A leucine on one helix of the target, the bacterial UPF0225 protein IPG46_13090, offered a hydrophobic foothold at this site, with an arginine one turn away and a leucine-proline patch nearby.

Target sequence: MSSAGTGRGVIRPATAATCPCESGVAYSRCCRAYHLGTANAPTAGALMRSRYTAYVKRLAPYLHRTWHPDTRPNRLELDASPRWRGLTIIRSELGGADDETGVVEFVARYDGGALHETSDFVRLGSDDRRWVYLRAQPK

The starting design, a 93-residue minibinder: GPVTLADVLALFRLFLAGDRERADAILRRFSKAELRRVLELMGRAAGAPELDTELYAMILDQDEDDDEDEEAEPVYAFMQRIGRDKAREVVAQ

This is the structural model for those sequences.
Amino acid sequence: MSSAGTGRGVIRPATAATCPCESGVAYSRCCRAYHLGTANAPTAGALMRSRYTAYVKRLAPYLHRTWHPDTRPNRLELDASPRWRGLTIIRSELGGADDETGVVEFVARYDGGALHETSDFVRLGSDDRRWVYLRAQPK
Amino acid sequence: GPVTLADVLALFRLFLAGDRERADAILRRFSKAELRRVLELMGRAAGAPELDTELYAMILDQDEDDDEDEEAEPVYAFMQRIGRDKAREVVAQ
Repeated sequence: MSSAGTGRGVIRPATAATCPCESGVAYSRCCRAYHLGTANAPTAGALMRSRYTAYVKRLAPYLHRTWHPDTRPNRLELDASPRWRGLTIIRSELGGADDETGVVEFVARYDGGALHETSDFVRLGSDDRRWVYLRAQPK
Repeated sequence: GPVTLADVLALFRLFLAGDRERADAILRRFSKAELRRVLELMGRAAGAPELDTELYAMILDQDEDDDEDEEAEPVYAFMQRIGRDKAREVVAQ
């Protein structure tokens, strides 16, 4: 039986000089602080970018921590997720430092397609008031 | 060499003292696999949820975007998340 269908020949990029979220800077200077929890994402847009990067890097615990408890799935199945190839922010509505809610419309590209989503974000917690993902708006 | 509880306690003491330079000196001697063991032992010593420890280990295991100077950042971030009060409890035994 042929072994041609395995991951043979898949080459990880020799360098990944910039964060997957397309910010233009290294992961260690962009989303990693949010993933490590040494800083909270300051806007809904920054949170969205950090969650996209967490999908790329398969960081299920971060996705769990930044998902509103009322809407979070019981189990996050990242094994079925596509290989993400890029992110474009179409627009943001609210989601700034003084806002309690935010909306981010984006396109996340993968091999063979794209996810176009408009997502709701809200503040969670009484002390740190961190941004979390609430839900995808219906199309 | 093997990571010990004594190494973990020393790192927590240095965290409490704010002595990043000496903590760096200890951590620079460890391989990535040993740094994972440091996180694991710290989590056990602090009674931290396994989910939290897992995240830091996963970030440590990322082999792209990291340079040598930043390899130990997940260890420092974990101690910061644990917090000074818990670190004091750990070192006081």

Binder Tyr56 and Ile59 on helix 4, with Pro74 and Ala77 on helix 5, surrounded that leucine, target Leu36. Binder Leu55 and Met58 covered target Leu59 and Pro61, while acidic side chains paired with target Arg32. Every structure and outcome here came from computation, and none was measured. All substitutions were in the binder.

The first candidate changed Arg88 to Glu on helix 6, where the arginine had no lasting target contact. Predicted affinity was about the same, and the starting design stayed. The glutamate made no contact either, which probably explained why reversing the charge mattered so little.

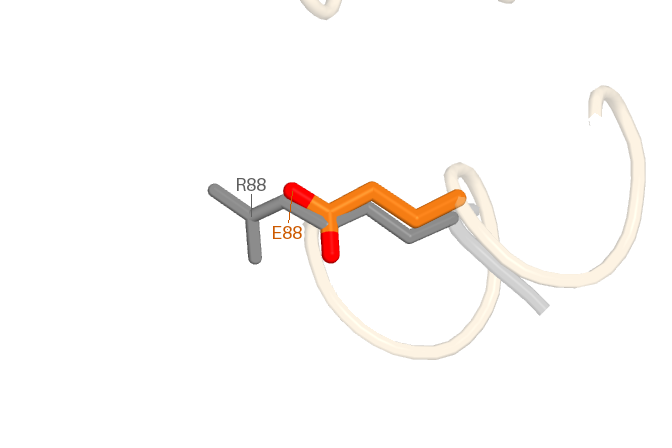
Arg88 to Glu, with the old side chain gray and the new one orange; target residues, blue in close-ups, were too distant to draw. Each close-up shows one of several predicted models, with close polar atoms joined by dashes; a bond that most other predictions lack is treated as absent in the text.

The next candidate changed Asp63 to Asn and Glu64 to Leu, loop positions with no steady hold on the target. Predicted affinity rose, making this the best design so far. Neither new residue engaged the target, though binder Glu54 now rested on target Pro61. Removing negative charges from a very acidic stretch may have helped, but the contacts gave no clear explanation.

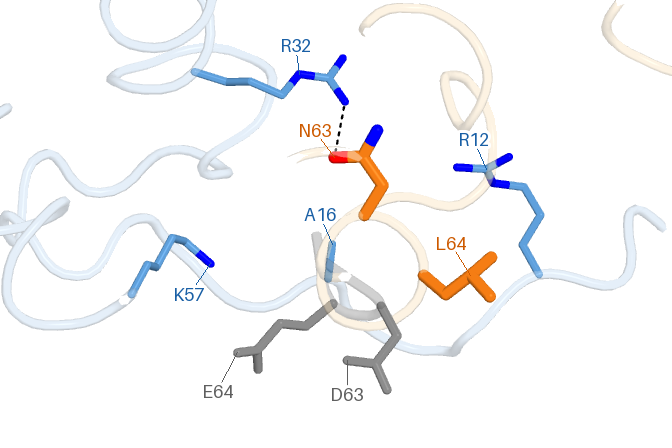
Asp63 to Asn and Glu64 to Leu, with target Arg12, Ala16, Arg32 and Lys57.

Leu55 to Gln, Asp67 to Glu and Glu70 to Ala came together. Leu55 had covered target Leu59, Pro61 and Tyr62, Asp67 had grazed target Ser28 and Arg29, and Glu70 had formed a salt bridge with target Arg32. Predicted affinity fell sharply, and the set was dropped. On the target, Gln55 kept Pro61 and hydrogen-bonded to Arg65, Glu67 paired with Arg29, and Ala70 made a backbone hydrogen bond to Arg32. The new polar contacts apparently could not repay the lost packing and salt bridge.

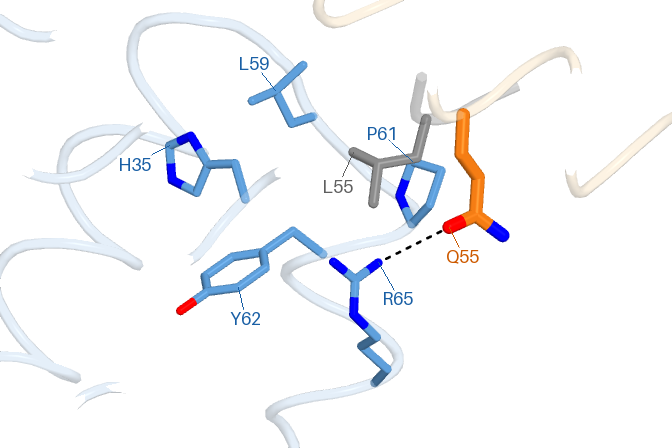
Leu55 to Gln, with target Leu59, Pro61, Tyr62 and Arg65.

Another candidate combined Tyr56 to Trp, Asp69 to Glu and Glu73 to Asp. Tyr56 had lain against target Leu36 and hydrogen-bonded to its backbone, Glu73 had touched target Arg32, and Asp69 had no partner. A large decrease in predicted affinity ruled it out. No reliable binding arrangement emerged. Tryptophan, being bulkier and lacking the hydroxyl, was a plausible but unproven cause.

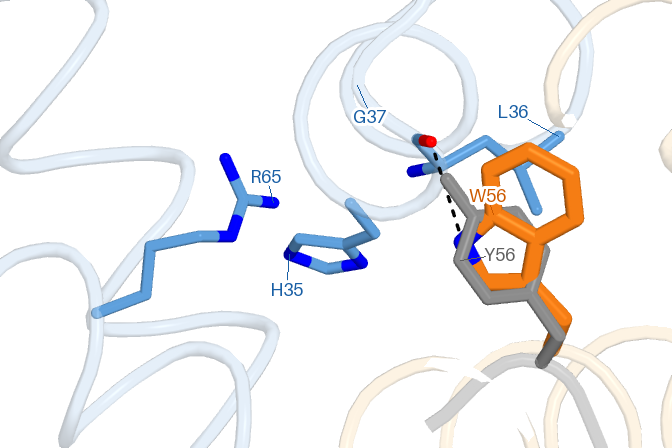
Tyr56 to Trp, with target His35, Leu36, Gly37 and Arg65.

Leu51 to Val, Ile59 to Gly and Pro74 to Ile followed. Leu51 had touched target Pro61 and His64, Ile59 had nestled among target Arg32, His35, Leu36 and Leu59, and Pro74 had met target Leu36. This candidate was predicted to bind far more weakly and was discarded. Its placement was uncertain, but glycine may have both emptied the center of the interface and loosened helix 4.

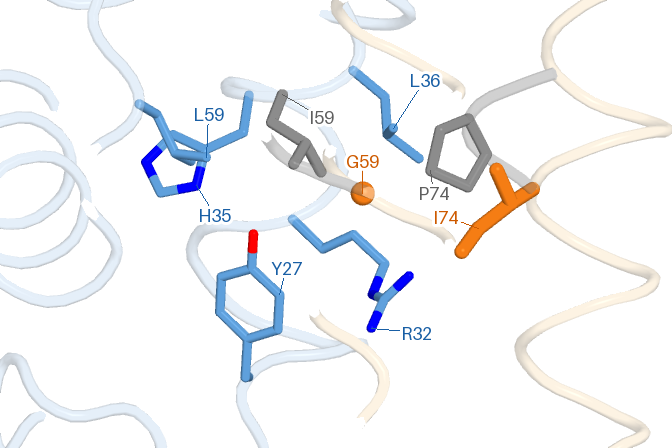
Ile59 to Gly and Pro74 to Ile, with target Arg32, His35, Leu36 and Leu59.

Leu51 to Glu, made alone, replaced the helix 4 side chain lying on target Pro61 and His64. Predicted affinity increased, and the substitution was kept. Glu51 still touched the proline and added a hydrogen bond to the histidine, although binder Glu54 and Met58 lost contact with the proline. Glutamate probably suited this edge because its carbon stem could pack while its tip accepted a hydrogen bond.

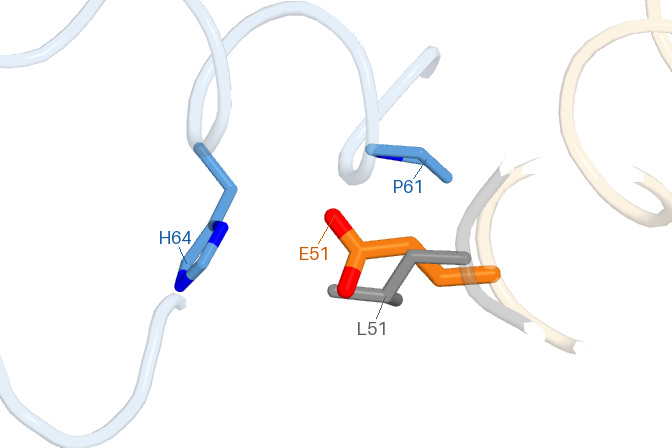
Leu51 to Glu, with target Pro61 and His64.

Arg29 to Tyr and Phe30 to Trp altered the end of helix 2 and the adjoining loop, where neither residue engaged the target. Predicted affinity decreased, so neither was retained. The new rings also lacked target contacts, leaving the loss unexplained by the interface.

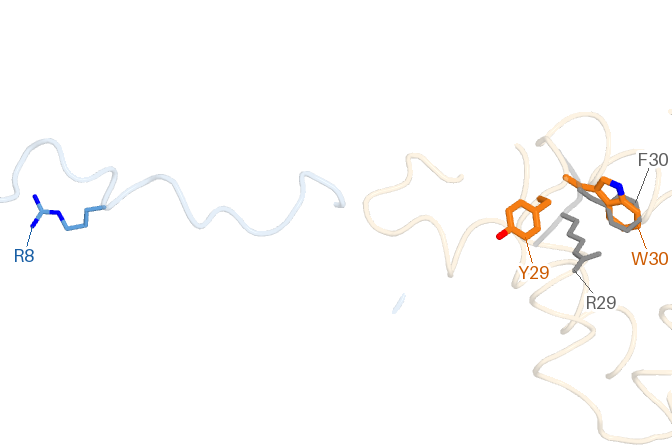
Arg29 to Tyr and Phe30 to Trp, with target Arg8.

On helix 5, Asp69 to Asn was paired with Glu70 to Met. Only Glu70 had a contact, by then a backbone hydrogen bond to target Arg32. Predicted affinity held roughly level, and the pair was set aside. Met70 preserved that bond and leaned on target Ser28, suggesting that this position did not require an acid.

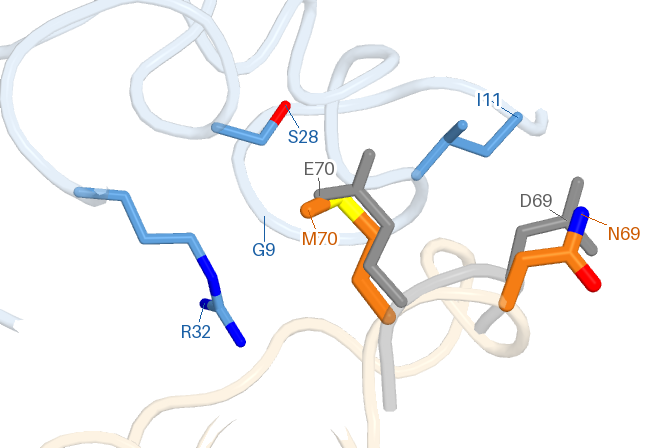
Asp69 to Asn and Glu70 to Met, with target Ser28 and Arg32.

Next came Glu51 to Phe and Asn63 to Leu. Glu51 had touched target Pro61 and hydrogen-bonded to target His64, while Asn63 had only brushed target Arg32. Predicted affinity fell steeply, and the best design so far stood. The complex could not be modelled with confidence. Both substitutions removed hydrogen-bonding groups beside polar target residues, so either could have been responsible.

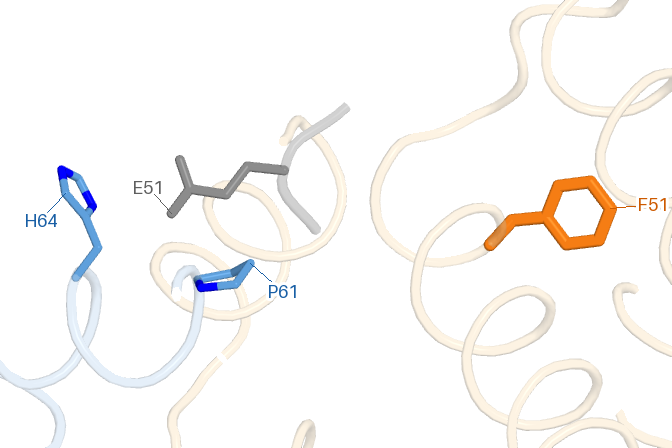
Glu51 to Phe, overlaid on the earlier design's pose, with target Pro61 and His64.

Ala57 to Ile changed a helix 4 residue with no stable target contact. Predicted affinity was essentially unchanged, and alanine stayed. Isoleucine found no partner either, presumably because this side of the helix faced away from the site.

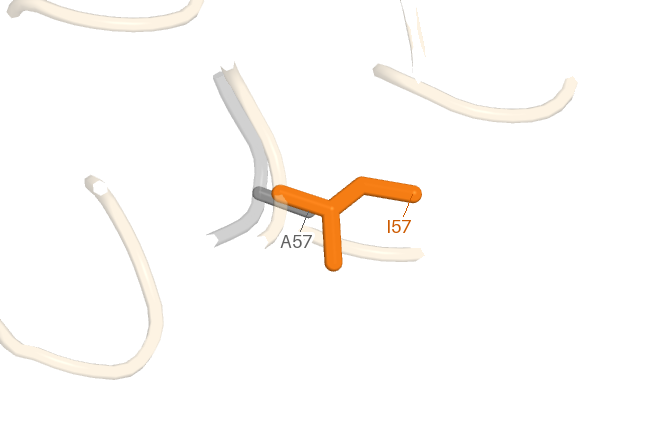
Ala57 to Ile, with no target residue near enough to draw.

Gln62 to Ser arrived with Glu71 to Gln and Ala72 to Val. Gln62 had hydrogen-bonded to the backbone of target Lys57, while the others had no partners. The candidate was predicted to bind about as tightly and was not adopted. Ser62 touched the same lysine and made a backbone hydrogen bond with it. Binder Ile59 gained contact with target Arg32 as binder Glu73 lost its salt bridge there, so gains and losses may have cancelled.

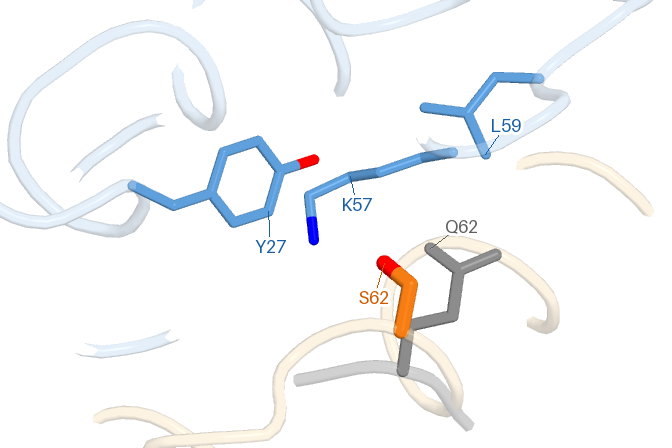
Gln62 to Ser, with target Tyr27, Lys57 and Leu59.

Leu55 to Ser shortened the side chain resting on target Leu59 and Pro61. Predicted affinity hardly moved, and leucine was retained. Ser55 reached only the proline, but the binder shifted, bringing its Ile59 against target Arg32 and its Gln62 against target Tyr27. That adjustment may have compensated, and it suggested that losing leucine did not by itself explain the earlier Gln55 candidate.

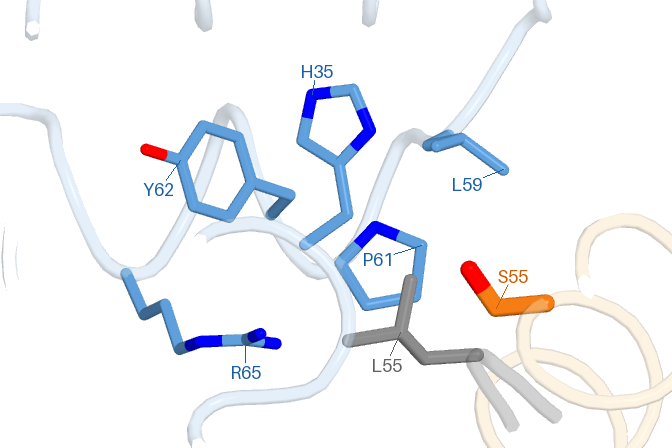
Leu55 to Ser, with target Leu59, Pro61 and Tyr62.

Ile59 to Thr, Gln80 to Arg and Arg81 to Tyr were tried together. Ile59 had contacted target His35, Leu36 and Leu59, Gln80 had skimmed target Thr38, and Arg81 had sat near the like charge of target Arg65. Predicted affinity decreased greatly, and all three were dropped. No dependable pose was found. As with glycine, lost hydrophobic bulk at position 59 was a suspect, though the other substitutions may have contributed.

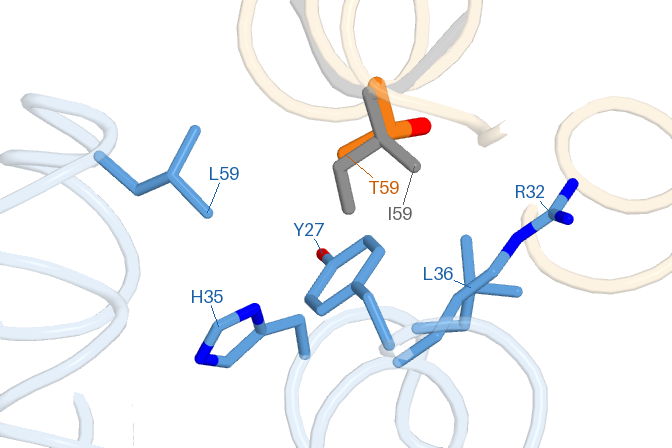
Ile59 to Thr, overlaid on the earlier design's pose, with target His35, Leu36 and Leu59.

Another candidate joined Leu27 to Ile, Ala77 to Glu and Arg81 to Tyr. Leu27 had no target contact, Ala77 had met target Leu36, and Arg81 had neighbored target Arg65. It was predicted to bind much more weakly and was rejected. Glu77 still touched target Leu36, and Tyr81 grazed that leucine and target Arg65, but the binder shifted and its Glu70 and Glu73 let go of target Arg32. Pressing a charge against leucine may have caused this, although Tyr81 was common to this loss and the preceding one.

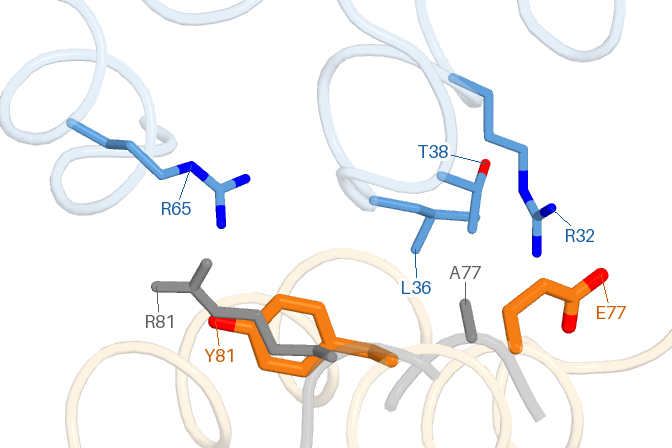
Ala77 to Glu and Arg81 to Tyr, with target Arg32, Leu36, Thr38 and Arg65.

Phe15 to Tyr, Leu64 to Glu and Glu70 to Ala came next. Of the old residues, only Glu70 had engaged the target, through its backbone hydrogen bond to Arg32. Predicted affinity rose, and all three were carried forward, restoring the original Glu64. Ala70 kept the bond, while the other two made no steady contact. The contacts did not explain the gain, but Ala70, earlier part of a large loss, was evidently tolerated here.

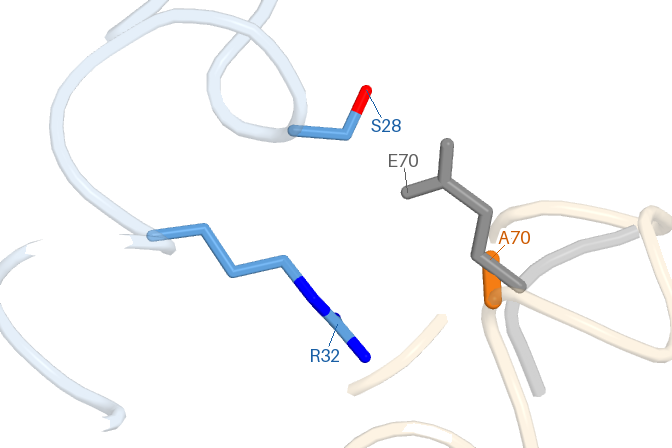
Glu70 to Ala, with target Ser28 and Arg32.

Ala10 to Glu and Glu71 to Asp, both at positions without target contacts, accompanied Pro74 to Thr, where proline had rested on target Leu36. This candidate was predicted to bind more tightly and became the best design so far. Thr74 kept the leucine contact and added a hydrogen bond to target Arg32, while Glu10 and Asp71 remained unengaged. Threonine's pairing of methyl and hydroxyl groups offered a likely reason, though it was never tested alone.

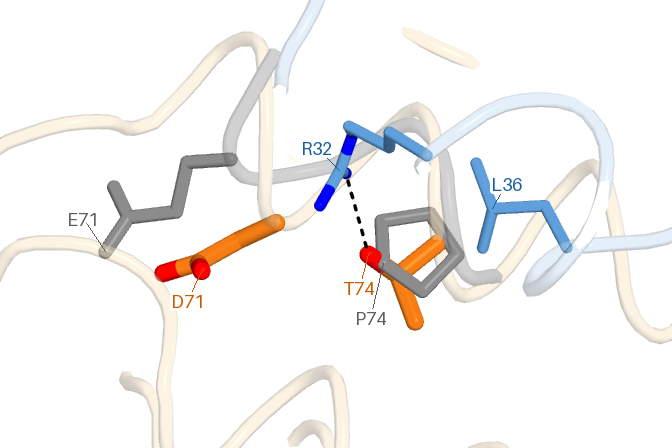
Pro74 to Thr and Glu71 to Asp, with target Arg32 and Leu36.

That candidate was the best overall, with a confidently modelled interface and a predicted affinity far above the start. It carried Ala10 to Glu, Phe15 to Tyr, Leu51 to Glu, Asp63 to Asn, Glu70 to Ala, Glu71 to Asp and Pro74 to Thr.

Final sequence: GPVTLADVLELFRLYLAGDRERADAILRRFSKAELRRVLELMGRAAGAPEEDTELYAMILDQNEDDDEDADAETVYAFMQRIGRDKAREVVAQ

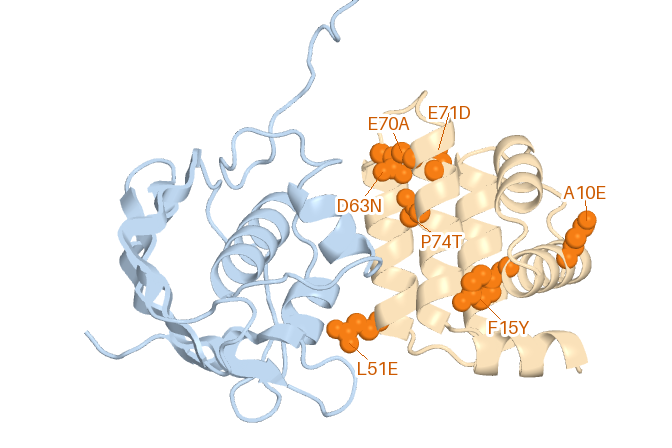
The final complex, with the target pale blue, the binder pale orange and side chains that differ from the start as orange spheres.

The predictions favored a hydrophobic center bordered by hydrogen bonds. Around target Leu36, that meant a bulky nonpolar Ile59, a Tyr56 able to reach the target backbone, and a small Ala77. Binder Leu55 and Met58 covered target Leu59 and Pro61, although serine was tolerated at 55. At the edges, the favored design offered Glu51 to target His64, the only gain traced to a single substitution, and Gln62 to target Lys57. It met target Arg32 with polar Asn63 and Thr74, acidic Glu73 and a backbone hydrogen bond at position 70, where several side chains served.

The predictions disfavored candidates with glycine or threonine at binder position 59, tryptophan at 56, phenylalanine at 51, glutamine at 55, glutamate at 77 or tyrosine at 81. Each came with other substitutions, so these remained likely choices to avoid, with none individually shown to be the cause.